Biochemist: What is the target, and where does the binder sit?

Structural biologist: It is a DNA ligase, possibly just one domain of it. The binder, a nanobody, is modelled against a patch of strands and adjoining loops. Every structure and binding effect here comes from prediction rather than measurement.

Biochemist: The target sequence is: MLKEYKTKRDFKKTSEPAGSSRKRSSAQPMFVVQEHHSSHLHYDVRLEIDGVLASWAVPKGPPLDPADKRLAVKTEDHPMEYGTFEGEIPKGEYGGGTVSMWDKGTYENSKLKKDGILMSMKSAVKAGHIEIIFFGKKLKGKYAFIRTAFSGEKKNWLMIKMKIT

The starting nanobody is: QVQLQESGGGLVQAGGSLRLSCAASGTNFDIIIMGWYRQAPGKERELVAGITVEDVTNYADSVKGRFTISRDNAKNTVYLQMNSLKPEDTAVYYCAVQTIRQGRTVTPKVYWGQGTQVTVSS

A model of the two together, with the target as the first chain:
């Protein structure tokens, strides 16, 4: 669940949480968007799914205008405790730079199967097609995450603000 | 429906250059990625290059440094500049476009061109 997250980090050298597999119960799943200032500014969008934060790096940040389709590069899952992390990751370590909070809140899954029954978030990620409603301070309303057809490693997605409000 | 108009193929000597173009037309869709695949005789169709609406590119290893993909948003057109061509690049090149259509949900779909022959002689 968090294997890739842990193998990329040396917890003796970073203040990032080591995390645990123990899940907190939540009626409304959380999301966070963290601003990462390294050699290149990017944003990390994280969605709570089955006790971890499914994560995408969004170099230009989440779209606030339906006309913008933003690249979202799927990254390793993060522990739930990362959802409140702000701080500095030392240079030389994976992901070195400063992390700060850009937005946070809850979201609602709106992805339906062909029969009209809600598709689980885990299945939506696997299918490469997520539809959700954000309840944040900056991110509000209906969004889609679409894995692109030309994604050889299945990491390149687009984050899209939907026109229907 | 989306229609794709491909052009620019042909016969060229090894070391030469060609430029492929593909224009997408139709109604009620947003293009999210455009690109090319190719298929040589007796081989599977393989990705050559793709470009997103934010100009993020992806190339097959076999063409990196020799091929350049670009796009013109105003014309819904994608270009493939093919330099330093090798006989191994001989194939039918297919334009491909991934679109979305928004209604109550987002409907993604991939469209394929008819293909254009590229032949590189030694």
């Amino acid at each position: 669940m968090l294997k890739e997250y842990k193998t990329k980090r040396d917890f003796k050298k970073t203040s990032e949480p080591a995390g645990s597999s123990r899940k907190r119960s939540s009626a409304q799943p959380m999301f966070v968007v963290q601003e990462h200032h390294s050699s290149h500014l990017h944003y990390d969008v994280r969605l709570e799914i089955d006790g971890v934060l499914a994560s995408w790096a969004v170099p230009k940040g989440p779209p606030l205008d339906p006309a913008d389709k933003r690249l979202a590069v799927k990254t390793e899952d993060h522990p739930m405790e990362y959802g409140t992390f702000e701080g500095e990751i030392p240079k030389g370590e994976y992901g070195g730079g400063t992390v700060s909070m850009w937005d946070k809140g809850t979201y609602e899954n709106s992805k339906l199967k062909k029969d009209g029954i809600l598709m689980s978030m885990k299945s939506a990620v696997k299918a490469g097609h997520i539809e959700i409603i954000f309840f944040g301070k900056k991110l509000k309303g209906k969004y889609a995450f679409i894995r692109t057809a030309f994604s050889g490693e299945k990491k390149n997605w687009l984050m899209i603000k939907m026109k229907i409000t | 429906q989306v229609q794709l108009q491909e052009s620019g193929g042909g016969l060229v000597q090894a070391g030469g250059s060609l430029r492929l173009s593909c224009a997408a037309s139709g109604t009620n869709f947003d293009i999210i990625i455009m690109g090319w695949y190719r298929q040589a005789p007796g081989k599977e169709r393989e990705l050559v290059a793709g470009i997103t609406v934010e100009d993020v590119t992806n190339y097959a290893d076999s063409v990196k440094g020799r091929f350049t993909i670009s796009r013109d948003n105003a014309k819904n057109t994608v270009y493939l500049q093919m330099n330093s061509l090798k006989p191994e690049d001989t194939a039918v090149y297919y334009c491909a476009v991934q679109t979305i259509r928004q209604g109550r949900t987002v409907t993604p779909k991939v469209y394929w061109g008819q293909g254009t022959q590229v032949t590189v002689s030694s």

Numbering runs sequentially along each chain, with no antibody scheme. Would the nanobody substitutions A96Y/P108T be a gain or a loss for binding?

Structural biologist: Neither, as predicted, so the start remains the working design. In CDR3, Tyr96 keeps alanine's contact with target Phe150 and adds a hydrogen bond to the backbone of target Ala149. However, Thr108 gives up proline's contact with target His129, and binder Tyr37 and Asn58 lose their packing and hydrogen bond, respectively, with Phe150. The changes may cancel.

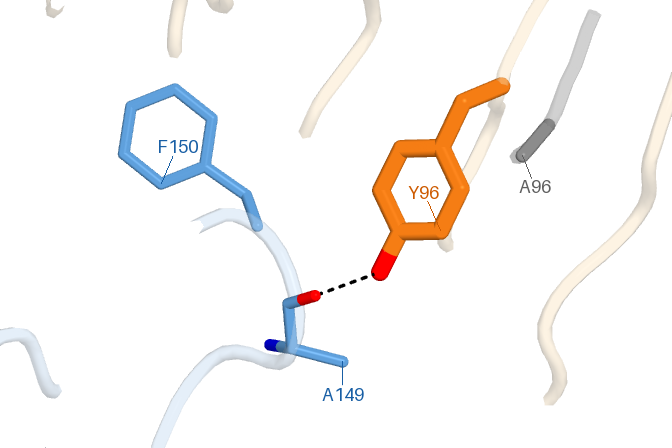
A96Y beside target Ala149 and Phe150, with the old side chain gray, the new one orange and target residues blue. Throughout, dashed lines are the polar contacts of just the one model drawn; only those that persist from model to model count as bonds in the text.

Biochemist: If E54D/Q102K were adopted, would it be worth keeping?

Structural biologist: No, predicted binding declines. In CDR2, Glu54 forms a salt bridge with target Arg70 and hydrogen-bonds to the Leu71 backbone; the shorter aspartate pairs with target Lys60 instead. In CDR3, Lys102 trades glutamine's contacts with target Met162 and Lys163 for backbone bonds elsewhere. Either substitution could be responsible.

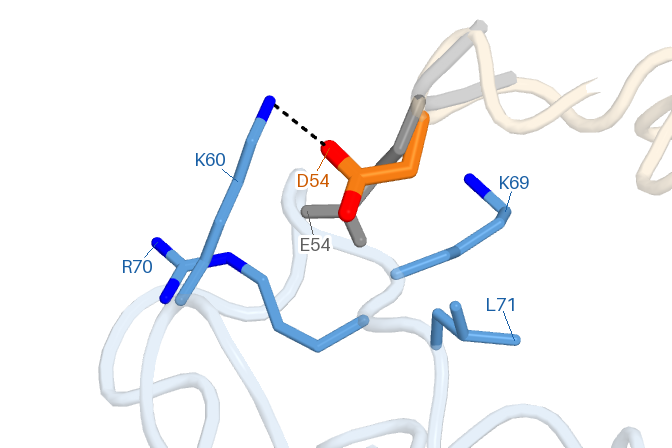
E54D with target Lys60, Lys69, Arg70 and Leu71.

Biochemist: Would you keep the D30S/G50N variant or drop it?

Structural biologist: Drop it; predicted binding suffers badly. Serine removes the CDR1 charge that pairs with target Lys69, while asparagine adds bulk in CDR2 near target Phe150. No reliable bound arrangement emerges, so both explanations are conjecture.

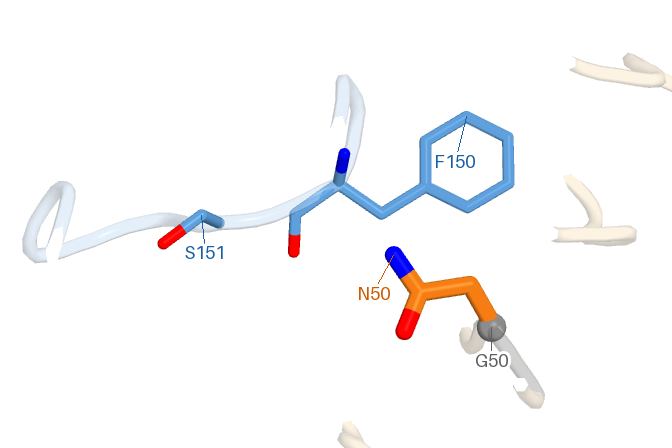
G50N laid onto the earlier design's pose, near target Phe150 and Ser151.

Biochemist: Is binding lower or higher after V110L?

Structural biologist: Higher in the prediction, and this becomes the working design. Valine in CDR3 only grazes target Ala149, whereas leucine rests against it, and binder Tyr37 gains a hydrogen bond to that residue's backbone. The longer hydrophobic side chain probably closes a gap.

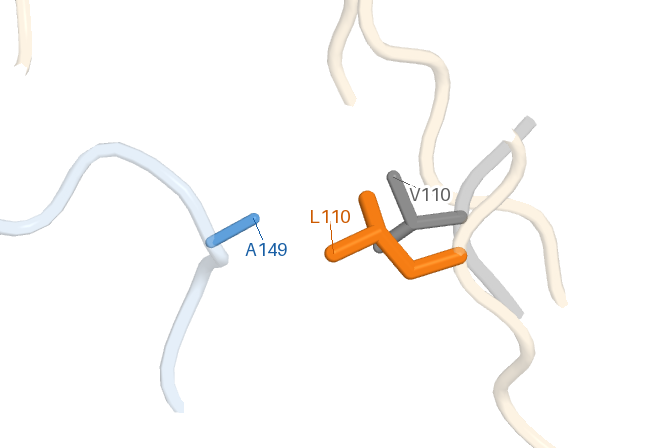
V110L beside target Ala149.

Biochemist: How does V53D/V106H affect the thermodynamic favourability of binding?

Structural biologist: It is predicted to fall sharply. Val106 in CDR3 nestles against target Ala144 and Met162, a nonpolar spot that may suit histidine poorly. Val53 in CDR2 only brushes target Lys69. The variant cannot be placed reliably, so the blame stays uncertain.

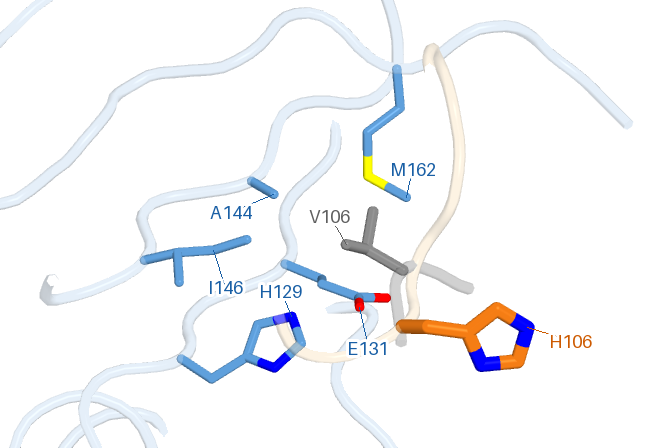
V106H with target Glu131, Ala144, Ile146 and Met162.

Biochemist: Would G35F be a gain or a loss?

Structural biologist: A predicted loss. This CDR1 glycine hardly reaches target Phe150. Phenylalanine contacts both it and Ala149, but binder Asn58 loses its hydrogen bond to the Phe150 backbone. The ring may nudge the target loop out of position.

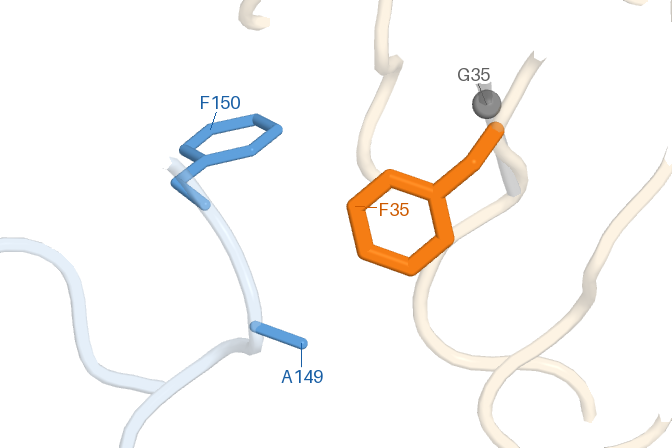
G35F beside target Ala149 and Phe150.

Biochemist: Would Q98H be worth adopting?

Structural biologist: No, modelled binding declines. Gln98 in CDR3 lies against target Thr148 and Ala149 and bonds to the latter's backbone. Histidine keeps almost none of this, and binder Asn58 and Leu110 also lose contacts with that loop. A rigid ring apparently cannot match glutamine's reach.

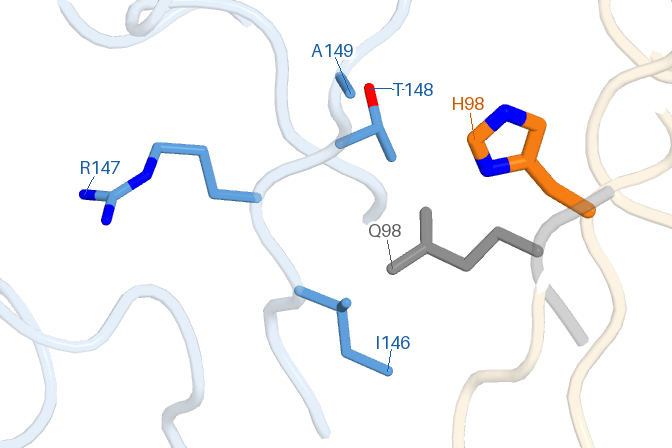
Q98H with target Ile146, Arg147, Thr148 and Ala149.

Biochemist: Keep V106R or drop it?

Structural biologist: Drop it; predicted binding suffers greatly. Valine's packing against target Ala144 and Met162 disappears, along with its backbone hydrogen bond to target Glu131. Despite that nearby acid, a long, charged side chain seems a poor fit for this hydrophobic patch.

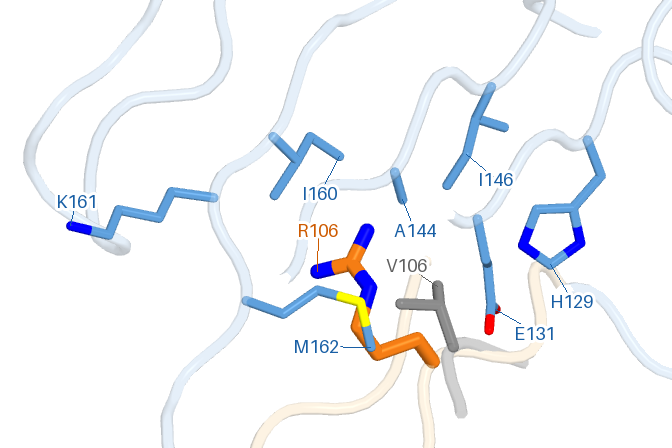
V106R with target Glu131, Ala144, Ile146 and Met162.

Biochemist: Is binding lower or higher after I33M?

Structural biologist: Essentially the same, by prediction, so isoleucine stays. At this CDR1 position, methionine loses contact with target Thr148 but still meets Phe150, which may be the more important partner.

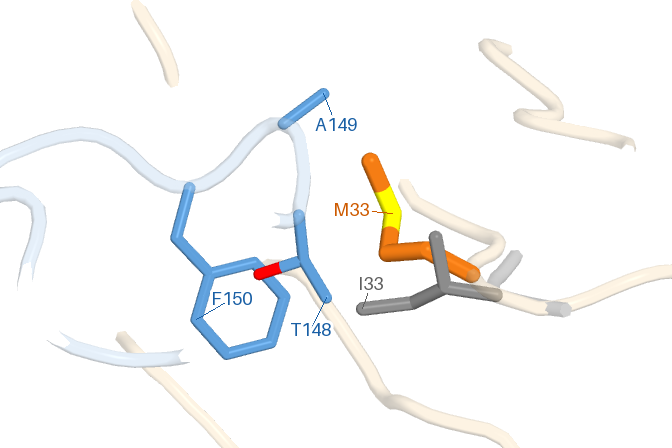
I33M beside target Thr148, Ala149 and Phe150.

Biochemist: What does T105G/V106L do to the favourability of binding?

Structural biologist: It goes up in the model, and both substitutions join V110L in the working design. Leu106 preserves valine's contacts and extends to target Ile146 and Ile160, while Gly105 largely gives up threonine's contact with target Glu131. Leucine plausibly fills the patch better and glycine may let CDR3 adjust, but their contributions are not separated.

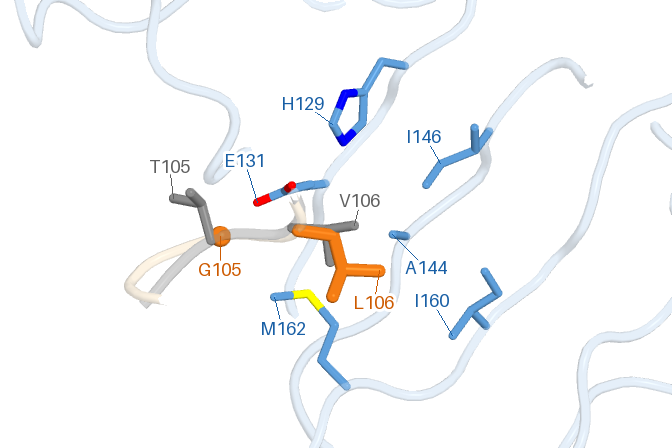
T105G/V106L with target Glu131, Ala144, Ile146, Ile160 and Met162.

Biochemist: Is M34N a gain or a loss?

Structural biologist: A computed loss. Both versions of this CDR1 residue merely skim target Phe150, and contacts elsewhere shift both ways, so the interface offers no clear explanation. This position usually faces the nanobody core, where a polar residue could be disruptive.

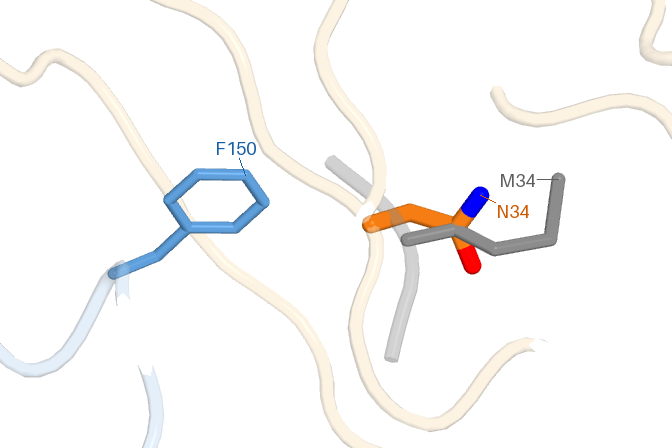
M34N near target Phe150.

Biochemist: If G50P were adopted, would it be worth keeping?

Structural biologist: No, binding is expected to decline. Proline meets target Phe150 more fully than glycine, but binder Tyr37 and Asn58 lose their hydrogen bonds to that loop's backbone. Together with the earlier asparagine variant, this suggests there is little spare room here.

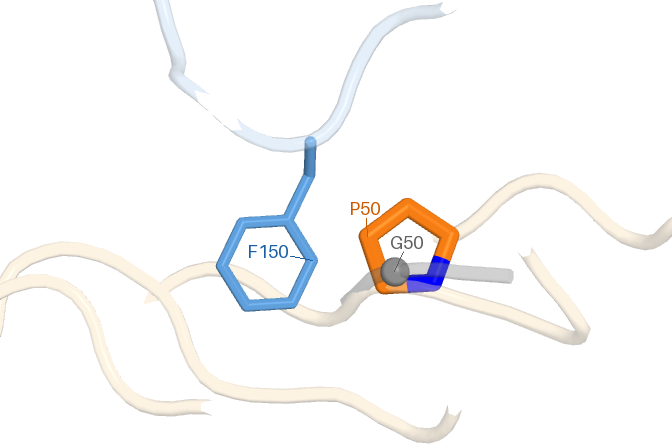
G50P beside target Phe150.

Biochemist: Would you keep or drop N58Q?

Structural biologist: Either way; predicted binding hardly shifts, and asparagine stays. Glutamine preserves the CDR2 hydrogen bond to the backbone of target Phe150 and adds one to target Asn156. The extra bond may only repay the cost of ordering a longer side chain.

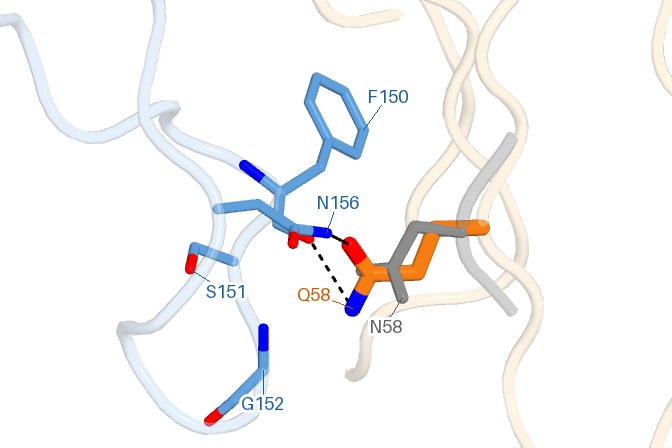
N58Q with target Phe150, Ser151, Gly152 and Asn156.

Biochemist: Is binding lower or higher after L106V/L110I?

Structural biologist: Lower, as modelled. Ile110 still contacts target Ala149, but Val106 no longer packs against target Ile146 and Ile160, though it adds a backbone bond to His129. That fits a preference for leucine at 106, although the change at 110 may contribute.

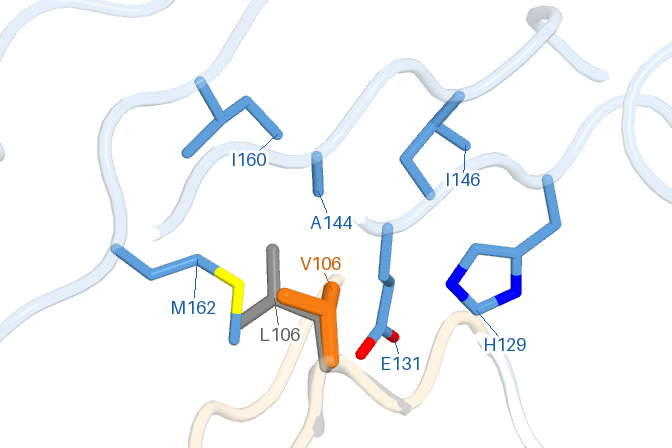
L106V with target Ala144, Ile146, Ile160 and Met162.

Biochemist: How does I33A affect the favourability of binding?

Structural biologist: It rises in the prediction, and alanine enters the working design. Ala33 keeps contact with target Phe150 and releases Thr148, which binder Thr52 now meets, while binder Val53 reaches target Leu158. Less bulk may let CDR2 settle closer, apparently outweighing the loss of binder Glu54's salt bridge to target Arg70 and binder Tyr37's hydrogen bond.

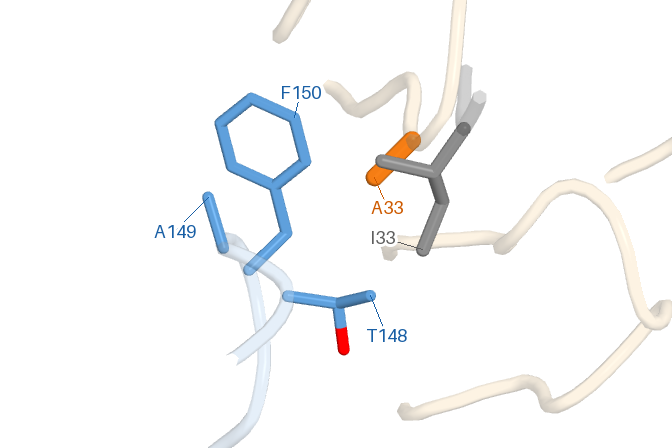
I33A beside target Thr148, Ala149 and Phe150.

Biochemist: Would I100N be a gain or a loss?

Structural biologist: A large predicted loss. Ile100 in CDR3 only lightly touches target Lys69, Ile146 and Ile160. Asparagine sits against Ile146, but binder Gln102 loses its hold on target Met162 and Lys163, and binder Glu54 its bond to target Leu71. A polar group beside this greasy surface may rearrange the loop.

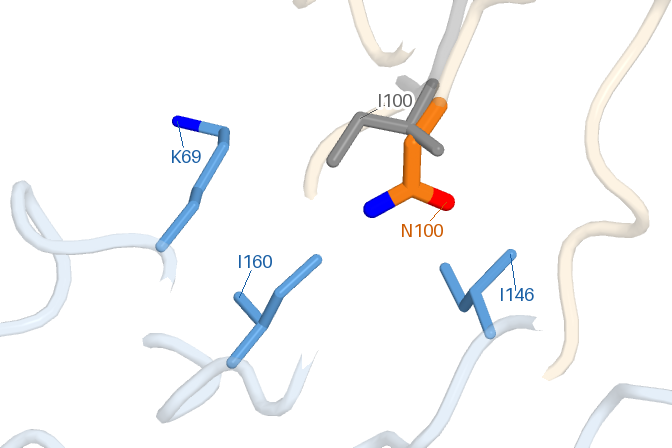
I100N with target Lys69, Ile146 and Ile160.

Biochemist: Which design is best overall?

Structural biologist: I33A/T105G/V106L/V110L, which has a confidently modelled interface and is predicted to bind far better than the start. Its sequence is: QVQLQESGGGLVQAGGSLRLSCAASGTNFDIIAMGWYRQAPGKERELVAGITVEDVTNYADSVKGRFTISRDNAKNTVYLQMNSLKPEDTAVYYCAVQTIRQGRGLTPKLYWGQGTQVTVSS

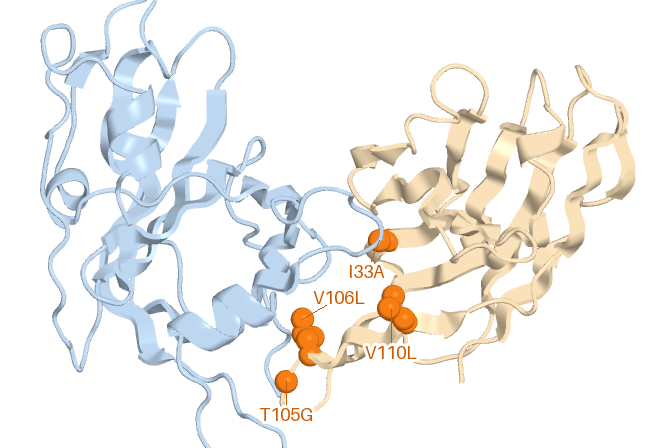
The final complex, with the target pale blue, the binder pale orange and side chains that differ from the start as orange spheres.

Biochemist: So what does this target want from a binder?

Structural biologist: The predictions favor a close fit at two hydrophobic features. The target patch of Ala144, Ile146, Ile160 and Met162 suits an aliphatic residue at binder position 106, with leucine alongside Gly105 the best combination tried, and isoleucine retained at 100. Around target Ala149 and Phe150, they favor small binder residues at 33, 35 and 50, leucine at 110, and amides at 58 and 98 that bond to the target backbone. Binder Asp30 and Glu54 supply acidic partners for target lysines, and binder Gln102 holds the backbone of target Lys163, though none of these three is changed alone.

The predictions argue against polar or charged side chains at binder positions 100 and 106, asparagine at 34, histidine at 98, and added bulk at 35 or 50, where extra packing comes at the expense of hydrogen bonds.